# Minibinder substitutions against a bacterial DUF3768 domain-containing protein

The target is a bacterial DUF3768 domain-containing protein.

Target sequence: MSTSPTLAQINDAFRARIGVPTFGDAIPGRFVFTQSIQALSPEAQIELWVLVRDFDDFSEDNDPYGEHDFGAIEHPEAGTVFWKIDYYDPTLSIGSEDPLDLSKTCRVLTVLLAEEW

Starting binder sequence: SIVWRIIVLYGDDVEVYSDLTEEEAQELLNKIYNEDDPDMVLVYPYDDDPDADYDVWEVIGPYYDDETGKYKLPESDIYLLIKN

Backbone model:
């Protein structure tokens, strides 16, 4: 018996596509960062995106609902960096009705400094 | 004006290409994927005007177009979504 994917599985699959070519059946969404992140060295920028792609440090303390939609990263140049996934409707106007329904959801993953939260 | 940056990771080595025109960025992406095997490629537009004030920038991987067999840049208007 197959099961529908969980929100965590969808969000993990979404992050796995950071920095790789997309194809027509990709999970709809955007990867964005703040001006503060763009101001870091190019090396720090790509290191952070690797750390977001590969992030697996989820626990009941930092991910109590098991959605895999937020994480904190320590980086030598940037300090404490957060990433988060927000769920919007396909036009990015309001929140998604159902984040499990990919036809009704556009994800936005944002990387930002902890102080910008 | 809007220009492009491409940052490429090969193992532990990072290559950076800045201030690219859209045409130069498109050409470089296809060269990278045709000639190399990168671990990660980050592509994003930015404004080279020092007075430009954007809150957020989009990091975009290339889109592969099966019909043309080419890697395409996304449309550059996404970084404007959050300006101001």
């Amino acid at each position: 018996m197959s099961t529908s994917p969980t929100l965590a599985q969808i969000n993990d699959a979404f992050r796995a596509r950071i920095g790789v070519p997309t194809f027509g059946d990709a999970i709809p969404g955007r990867f964005v960062f703040t001006q503060s992140i763009q101001a870091l060295s190019p090396e720090a920028q790509i290191e952070l995106w690797v750390l977001v792609r590969d992030f697996d440090d989820f626990s009941e303390d930092n991910d109590p609902y098991g959605e895999h939609d937020f994480g904190a990263i320590e980086h030598p140049e940037a300090g404490t960096v957060f990433w988060k996934i927000d769920y919007y409707d396909p036009t990015l106007s309001i929140g998604s009705e159902d984040p499990l329904d990919l036809s009704k959801t556009c994800r936005v993953l944002t990387v930002l400094l902890a102080e910008e939260w | 004006s809007i220009v492009w940056r491409i940052i490429v990771l090969y193992g532990d080595d990072v290559e950076v290409y800045s201030d690219l025109t859209e045409e130069e960025a498109q050409e470089l992406l296809n060269k990278i994927y045709n000639e190399d095997d990168p671990d990660m490629v980050l592509v994003y537009p930015y404004d080279d005007d020092p007075d430009a004030d954007y809150d957020v920038w989009e990091v975009i991987g290339p889109y592969y177009d099966d019909e043309t067999g080419k890697y395409k840049l996304p449309e550059s208007d996404i970084y404007l979504l959050i300006k101001n």

All structures and binding outcomes here are computational predictions, and none has been measured.

## Design 1: Y54→W

What does Y54→W do in a binder loop?

Prediction: Binding is expected to stay about the same. Either ring only grazes target Q35, so the larger one appears to find no extra surface to cover. Binder W57 loses its hydrogen bond to that glutamine. The starting design remains the current lead.

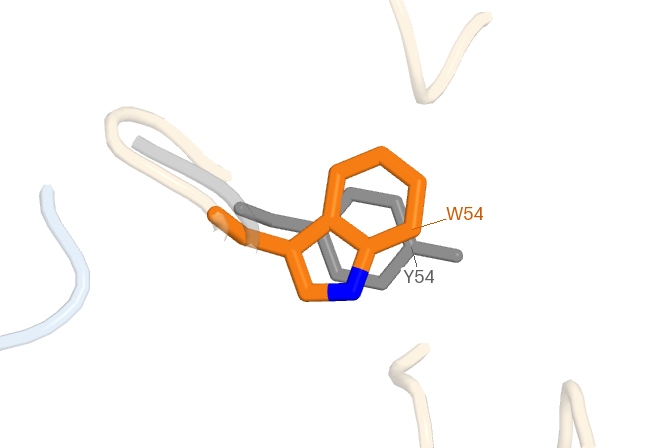
Y54→W, with the old side chain gray and the new one orange; target residues, blue in other close-ups, are too distant to be drawn. Throughout, dashed lines are the polar contacts of just the one model drawn; some don't hold up in repeat predictions, and the text doesn't count them.

## Design 2: V16→K/L42→F

How does the binder fare with V16→K/L42→F, in strands 2 and 3?

Prediction: It ranks far worse, and the pair is dropped. Binder K16 still meets target P42, placing a charged residue against a nonpolar ring. Binder F42 keeps leucine's contacts with target I46 and W49 and adds I18 and G19, but binder M40 loses target I46 and W49, and binder I7 loses target Q45. Crowding by phenylalanine, the new charge, or both may be responsible.

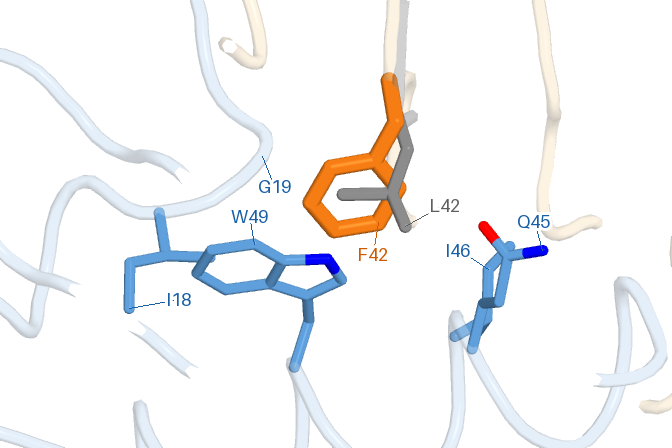
L42→F beside target I18, G19, Q45, I46 and W49.

## Design 3: D66→Y/I78→D

What follows from the loop substitutions D66→Y/I78→D?

Prediction: The pair is predicted to strengthen binding. Binder D66 has no steady target contact, whereas Y66 brushes target F23, and binder Y71 now rests on that ring too. Binder I78 hardly reaches target R30, but D78 hydrogen-bonds to it through the backbone, and its negative charge may suit the arginine.

These gains seem to outweigh losing binder V41's backbone hydrogen bond to target G19 and binder P62's contact with target P21. Neither substitution can be credited alone, and both enter the current lead.

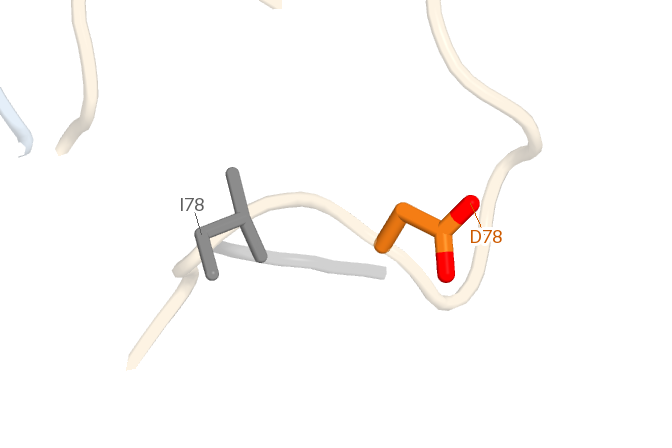
I78→D, with the old binder laid onto the new pose and no target residue near enough to draw.

## Design 4: Y63→S

Does Y63→S, in binder strand 5, change the ranking?

Prediction: The design ranks about level with the current lead, which is kept. Tyrosine and serine both only skim target T22, suggesting that the ring contributes little in this background.

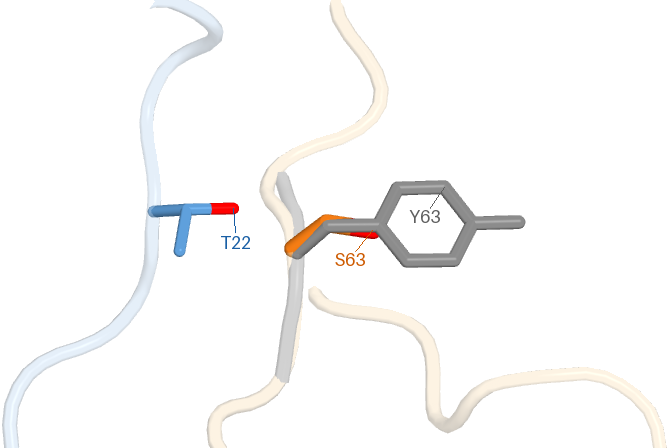
Y63→S next to target T22.

## Design 5: W57→Q

What happens with W57→Q in binder strand 4?

Prediction: Predicted affinity is essentially unchanged, so W57 stays. Glutamine keeps the backbone hydrogen bond and packing with target F33. It gives up tryptophan's packing against target Q35 and Q38, and hydrogen-bonds to Q38 instead of Q35. New hydrogen bonds from the backbone of binder A52 and Y54 to target Q35 may offset the missing ring.

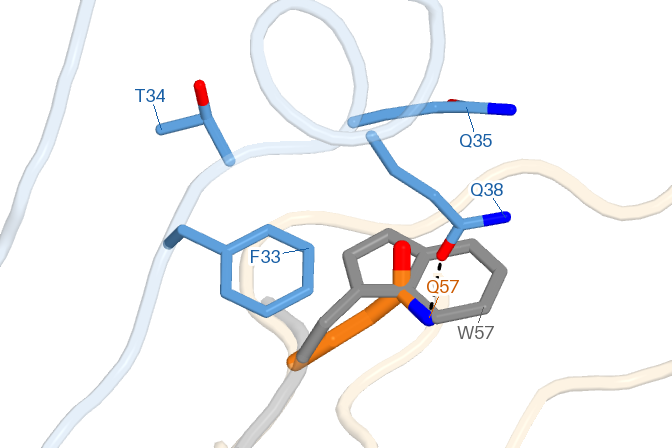
W57→Q with target F33, T34, Q35 and Q38.

## Design 6: V41→H

How does V41→H, in binder strand 3, compare with the current lead?

Prediction: It is a far poorer predicted binder and is set aside. Valine makes only slight contact with target G19. The histidine variant cannot be placed reliably on the target, so its contacts offer no explanation. One possibility is that a larger, polar ring disturbs a strand that valine suits well.

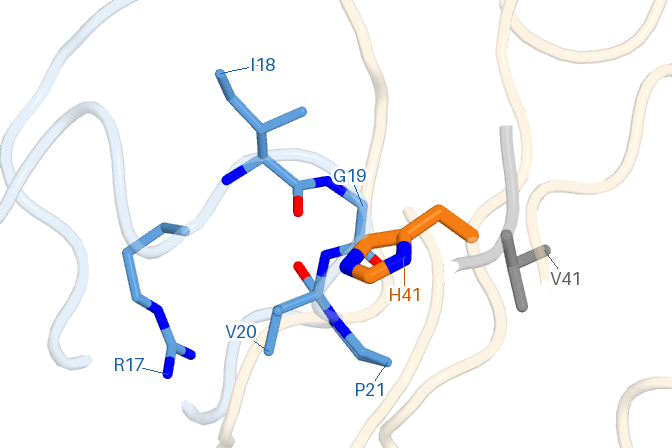
V41→H laid onto the earlier design's pose, near target R17, I18, G19, V20 and P21.

## Design 7: I7→F/Y44→E

What is the effect of I7→F/Y44→E, in binder strands 1 and 3?

Prediction: Predicted affinity is lower, and neither substitution is kept. Binder F7 touches target P42, Q45 and I46, as isoleucine does. Binder E44 stays against target F33 but trades tyrosine's Q38 packing and Q45 hydrogen bond for a hydrogen bond to Q38.

Elsewhere, contacts form with target I18 and G19, while binder L9, V14 and D39 lose their links to target I46, E43 and R53, respectively. Losing the tyrosine ring may matter, but its effect cannot be separated from that of F7.

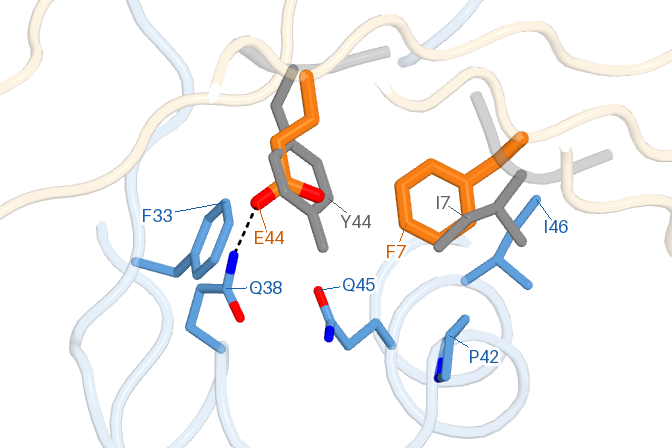
I7→F/Y44→E among target F33, Q38, P42, Q45 and I46.

## Design 8: L9→K/Y71→R

Where does L9→K/Y71→R, in binder strands 1 and 6, rank?

Prediction: It ranks worse, leaving the current lead in place. Binder K9 still lies against target I46, a nonpolar partner probably better matched by leucine. Binder R71 retains target P21 but loses tyrosine's aromatic contact with F23. Binder W57 also lets go of target Q35, and new contacts with target G19, P21 and F31 apparently do not compensate. Either substitution could account for the decline.

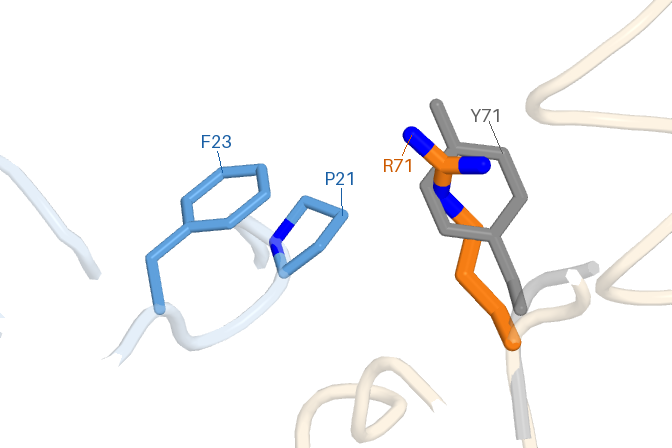
Y71→R alongside target P21 and F23.

## Design 9: I7→Y

What does I7→Y do by itself in binder strand 1?

Prediction: It is predicted to weaken binding, so isoleucine stays. Tyrosine preserves the packing against target P42, Q45 and I46 and adds a hydrogen bond to Q45, while binder Y44 gains one to target Q38. The contacts do not explain the decline, which shows that extra hydrogen bonds need not improve a design.

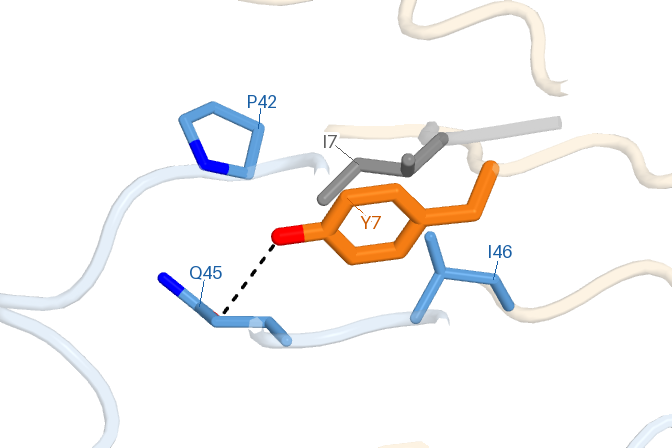
I7→Y against target P42, Q45 and I46.

## Design 10: V14→W/Y66→L

What comes of V14→W/Y66→L, in binder strand 2 and a loop?

Prediction: This design is expected to be a much weaker binder and is not retained. Binder W14 meets target E43 and I46, as valine does, but may be too bulky against that helix. Binder L66 grazes target F23, as tyrosine does, yet binder Y71 loses its contact with that ring. The hydrogen bond from binder D39 to target R53 also disappears, although contacts with target G19 and P21 return. The penalty cannot be assigned to one substitution.

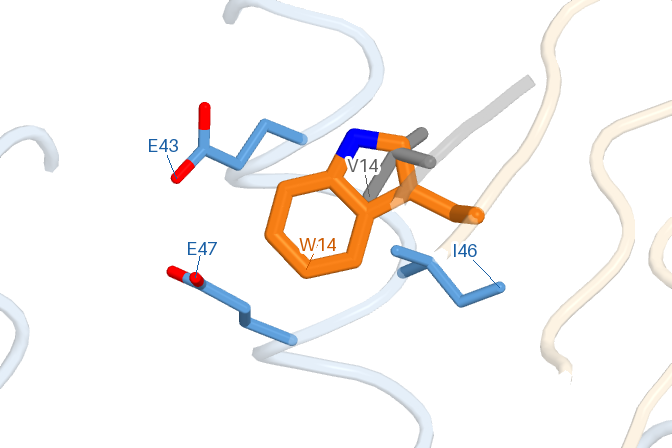
V14→W near target E43, I46 and E47.

## Design 11: I7→Y/Y64→L

How does I7→Y/Y64→L, in binder strands 1 and 5, perform?

Prediction: Modelled binding is about the same, and the current lead stands. Binder Y7 keeps target P42 and Q45, hydrogen-bonding to the latter, but loses I46. Binder L64 lacks tyrosine's backbone hydrogen bond with target T22 and its close fit against F23.

Binder Y44 switches its hydrogen bond from target Q45 to Q38, and binder Y33 and P62 gain contacts with target G19 and P21. Since I7→Y alone ranks worse, its cost seems to depend on the surrounding sequence.

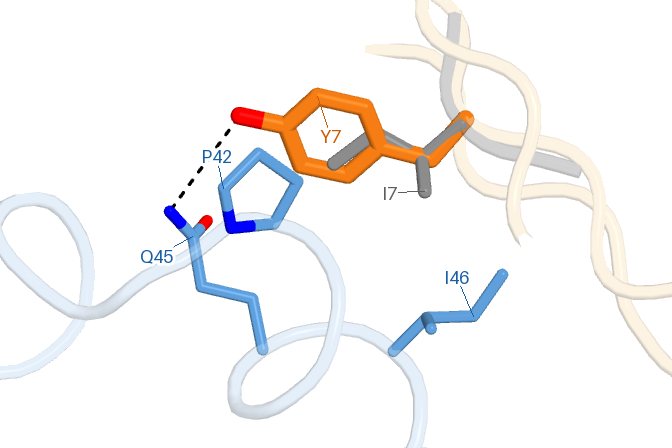
I7→Y with target P42, Q45 and I46.

## Design 12: P62→F/L80→E

Do the loop substitutions P62→F/L80→E shift predicted affinity?

Prediction: They make little difference and are not carried forward. Binder F62 keeps proline's backbone hydrogen bond with target T22 and adds packing against G19, V20 and P21. Binder E80 scarcely reaches target R30, which leucine rests against, so the opposite charges yield no salt bridge. A gain and a loss may cancel, or both may be minor.

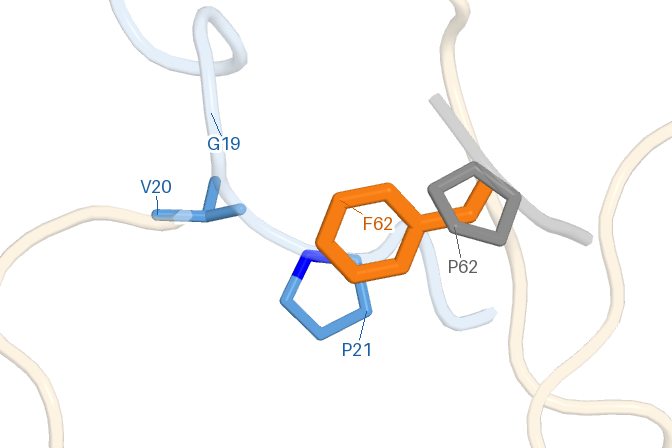
P62→F beside target G19, V20 and P21.

## Design 13: W57→Y

How does the binder respond to W57→Y in strand 4?

Prediction: It is a better predicted binder and becomes the current lead. Tyrosine keeps the backbone hydrogen bond with target F33, the packing against F33, Q35 and Q38, and the hydrogen bond to Q35, while adding contact with T34. Glutamine here only matches tryptophan, so smaller size alone is unlikely to be the reason. A compact ring with a polar tip may fit this partly aromatic, partly polar patch more closely than either.

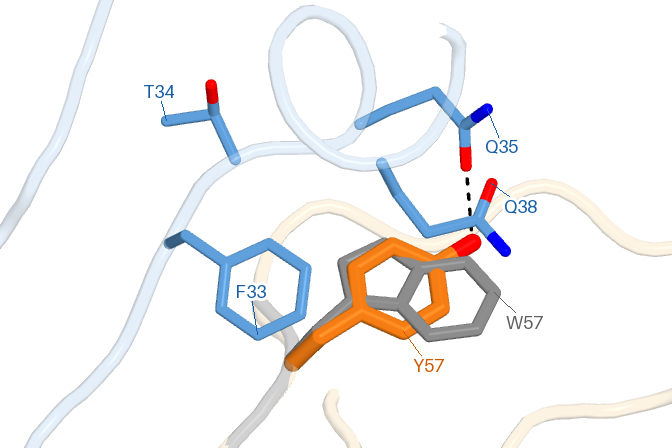
W57→Y among target F33, T34, Q35 and Q38.

## Design 14: V59→I/P62→F

What does V59→I/P62→F do in the loop after binder strand 4?

Prediction: The ranking hardly moves, and the current lead is unchanged. Binder I59 retains valine's backbone hydrogen bond with target F31 and its contacts with F33 and W49, and adds packing against F31. Binder F62 holds on to target T22 and gains V20 and P21, while binder D39 loses its hydrogen bond to target R53. The extra nonpolar contact brings no net predicted benefit.

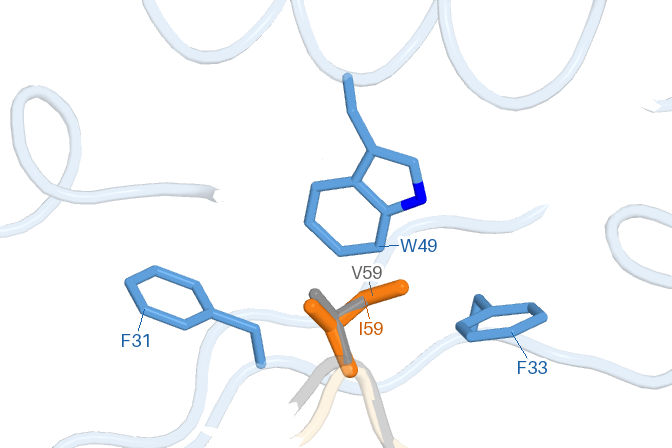
V59→I with target F31, F33 and W49.

## Design 15: I7→L/M40→F

What is the result of I7→L/M40→F, in binder strands 1 and 3?

Prediction: Expected affinity is similar, so neither substitution is adopted. Binder F40 covers target I18, I46, W49, V50 and R53 just as methionine does, suggesting that this largely nonpolar patch accepts either shape. Binder L7 keeps target P42 and I46 but loses Q45. Binder L9 and D39 also lose their links to target I46 and R53, without an evident net cost.

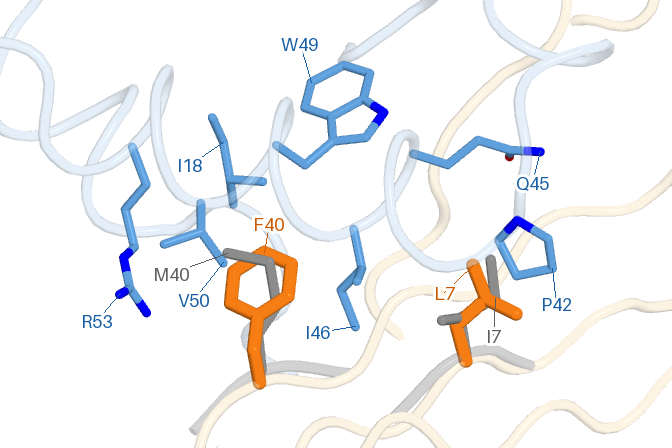
I7→L/M40→F against target I18, P42, Q45, I46, W49, V50 and R53.

## Design 16: Y44→R

How does Y44→R, in binder strand 3, affect the design?

Prediction: Predicted affinity is far lower, and tyrosine stays. Arginine still touches target F33 and hydrogen-bonds to Q38, but loses tyrosine's packing against Q38 and Q45 and its hydrogen bond to Q45. Binder I7 loses target Q45 as well. Glutamate makes a similar trade in design 7, suggesting that this site prefers a neutral ring to a flexible side chain of either charge.

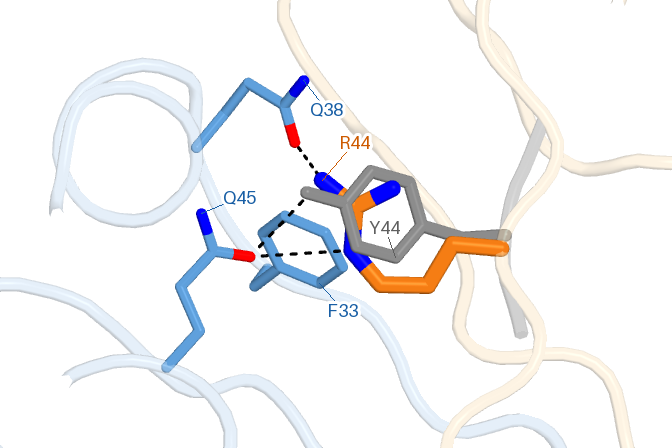
Y44→R near target F33, Q38 and Q45.

## The final design

The best design carries D66→Y/I78→D together with W57→Y, and ranks far better than the start. Its interface is predicted with confidence.

Final binder sequence: SIVWRIIVLYGDDVEVYSDLTEEEAQELLNKIYNEDDPDMVLVYPYDDDPDADYDVYEVIGPYYDYETGKYKLPESDDYLLIKN

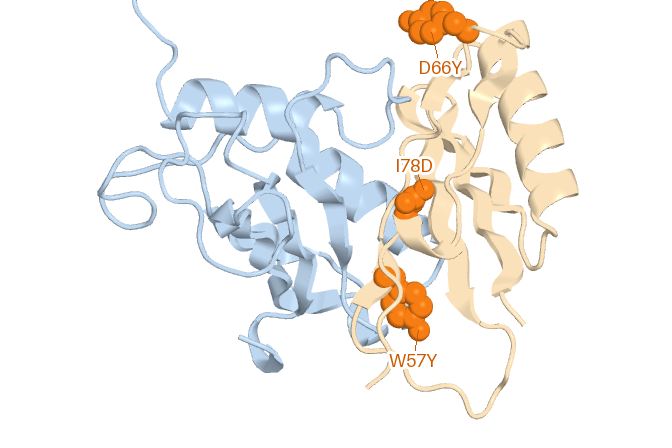
The whole final complex, with the target pale blue, the binder pale orange and the side chains from W57→Y/D66→Y/I78→D as orange spheres.

## What does this target want from a binder?

The predictions favor nonpolar side chains of moderate size against the target helix spanning P42 to R53. Binder I7, L9, V14, V16, M40 and L42 supply them, and I7→L/M40→F is tolerated. Beside this surface, tyrosines at binder positions 44 and 57 are favored, combining ring contact with target F33 and hydrogen bonds to target Q45 and Q35, respectively.

Backbone hydrogen bonds join binder Y57 and V59 to target F33 and F31, and binder P62 and Y64 to target T22. Binder Y71 lays a ring against target P21 and F23. Target R30 meets binder E58 in a salt bridge, along with binder D78 and L80, though the support for D78 comes only in combination with Y66.

The predictions argue most directly against histidine at binder position 41, arginine at 44 and tyrosine introduced alone at 7. Designs with large rings at 14 or 42, or positive charges at 9, 16 or 71, also rank worse, but those substitutions appear only in pairs. Overall, the predictions favor side chains matched to their site in size and polarity over simply adding contacts.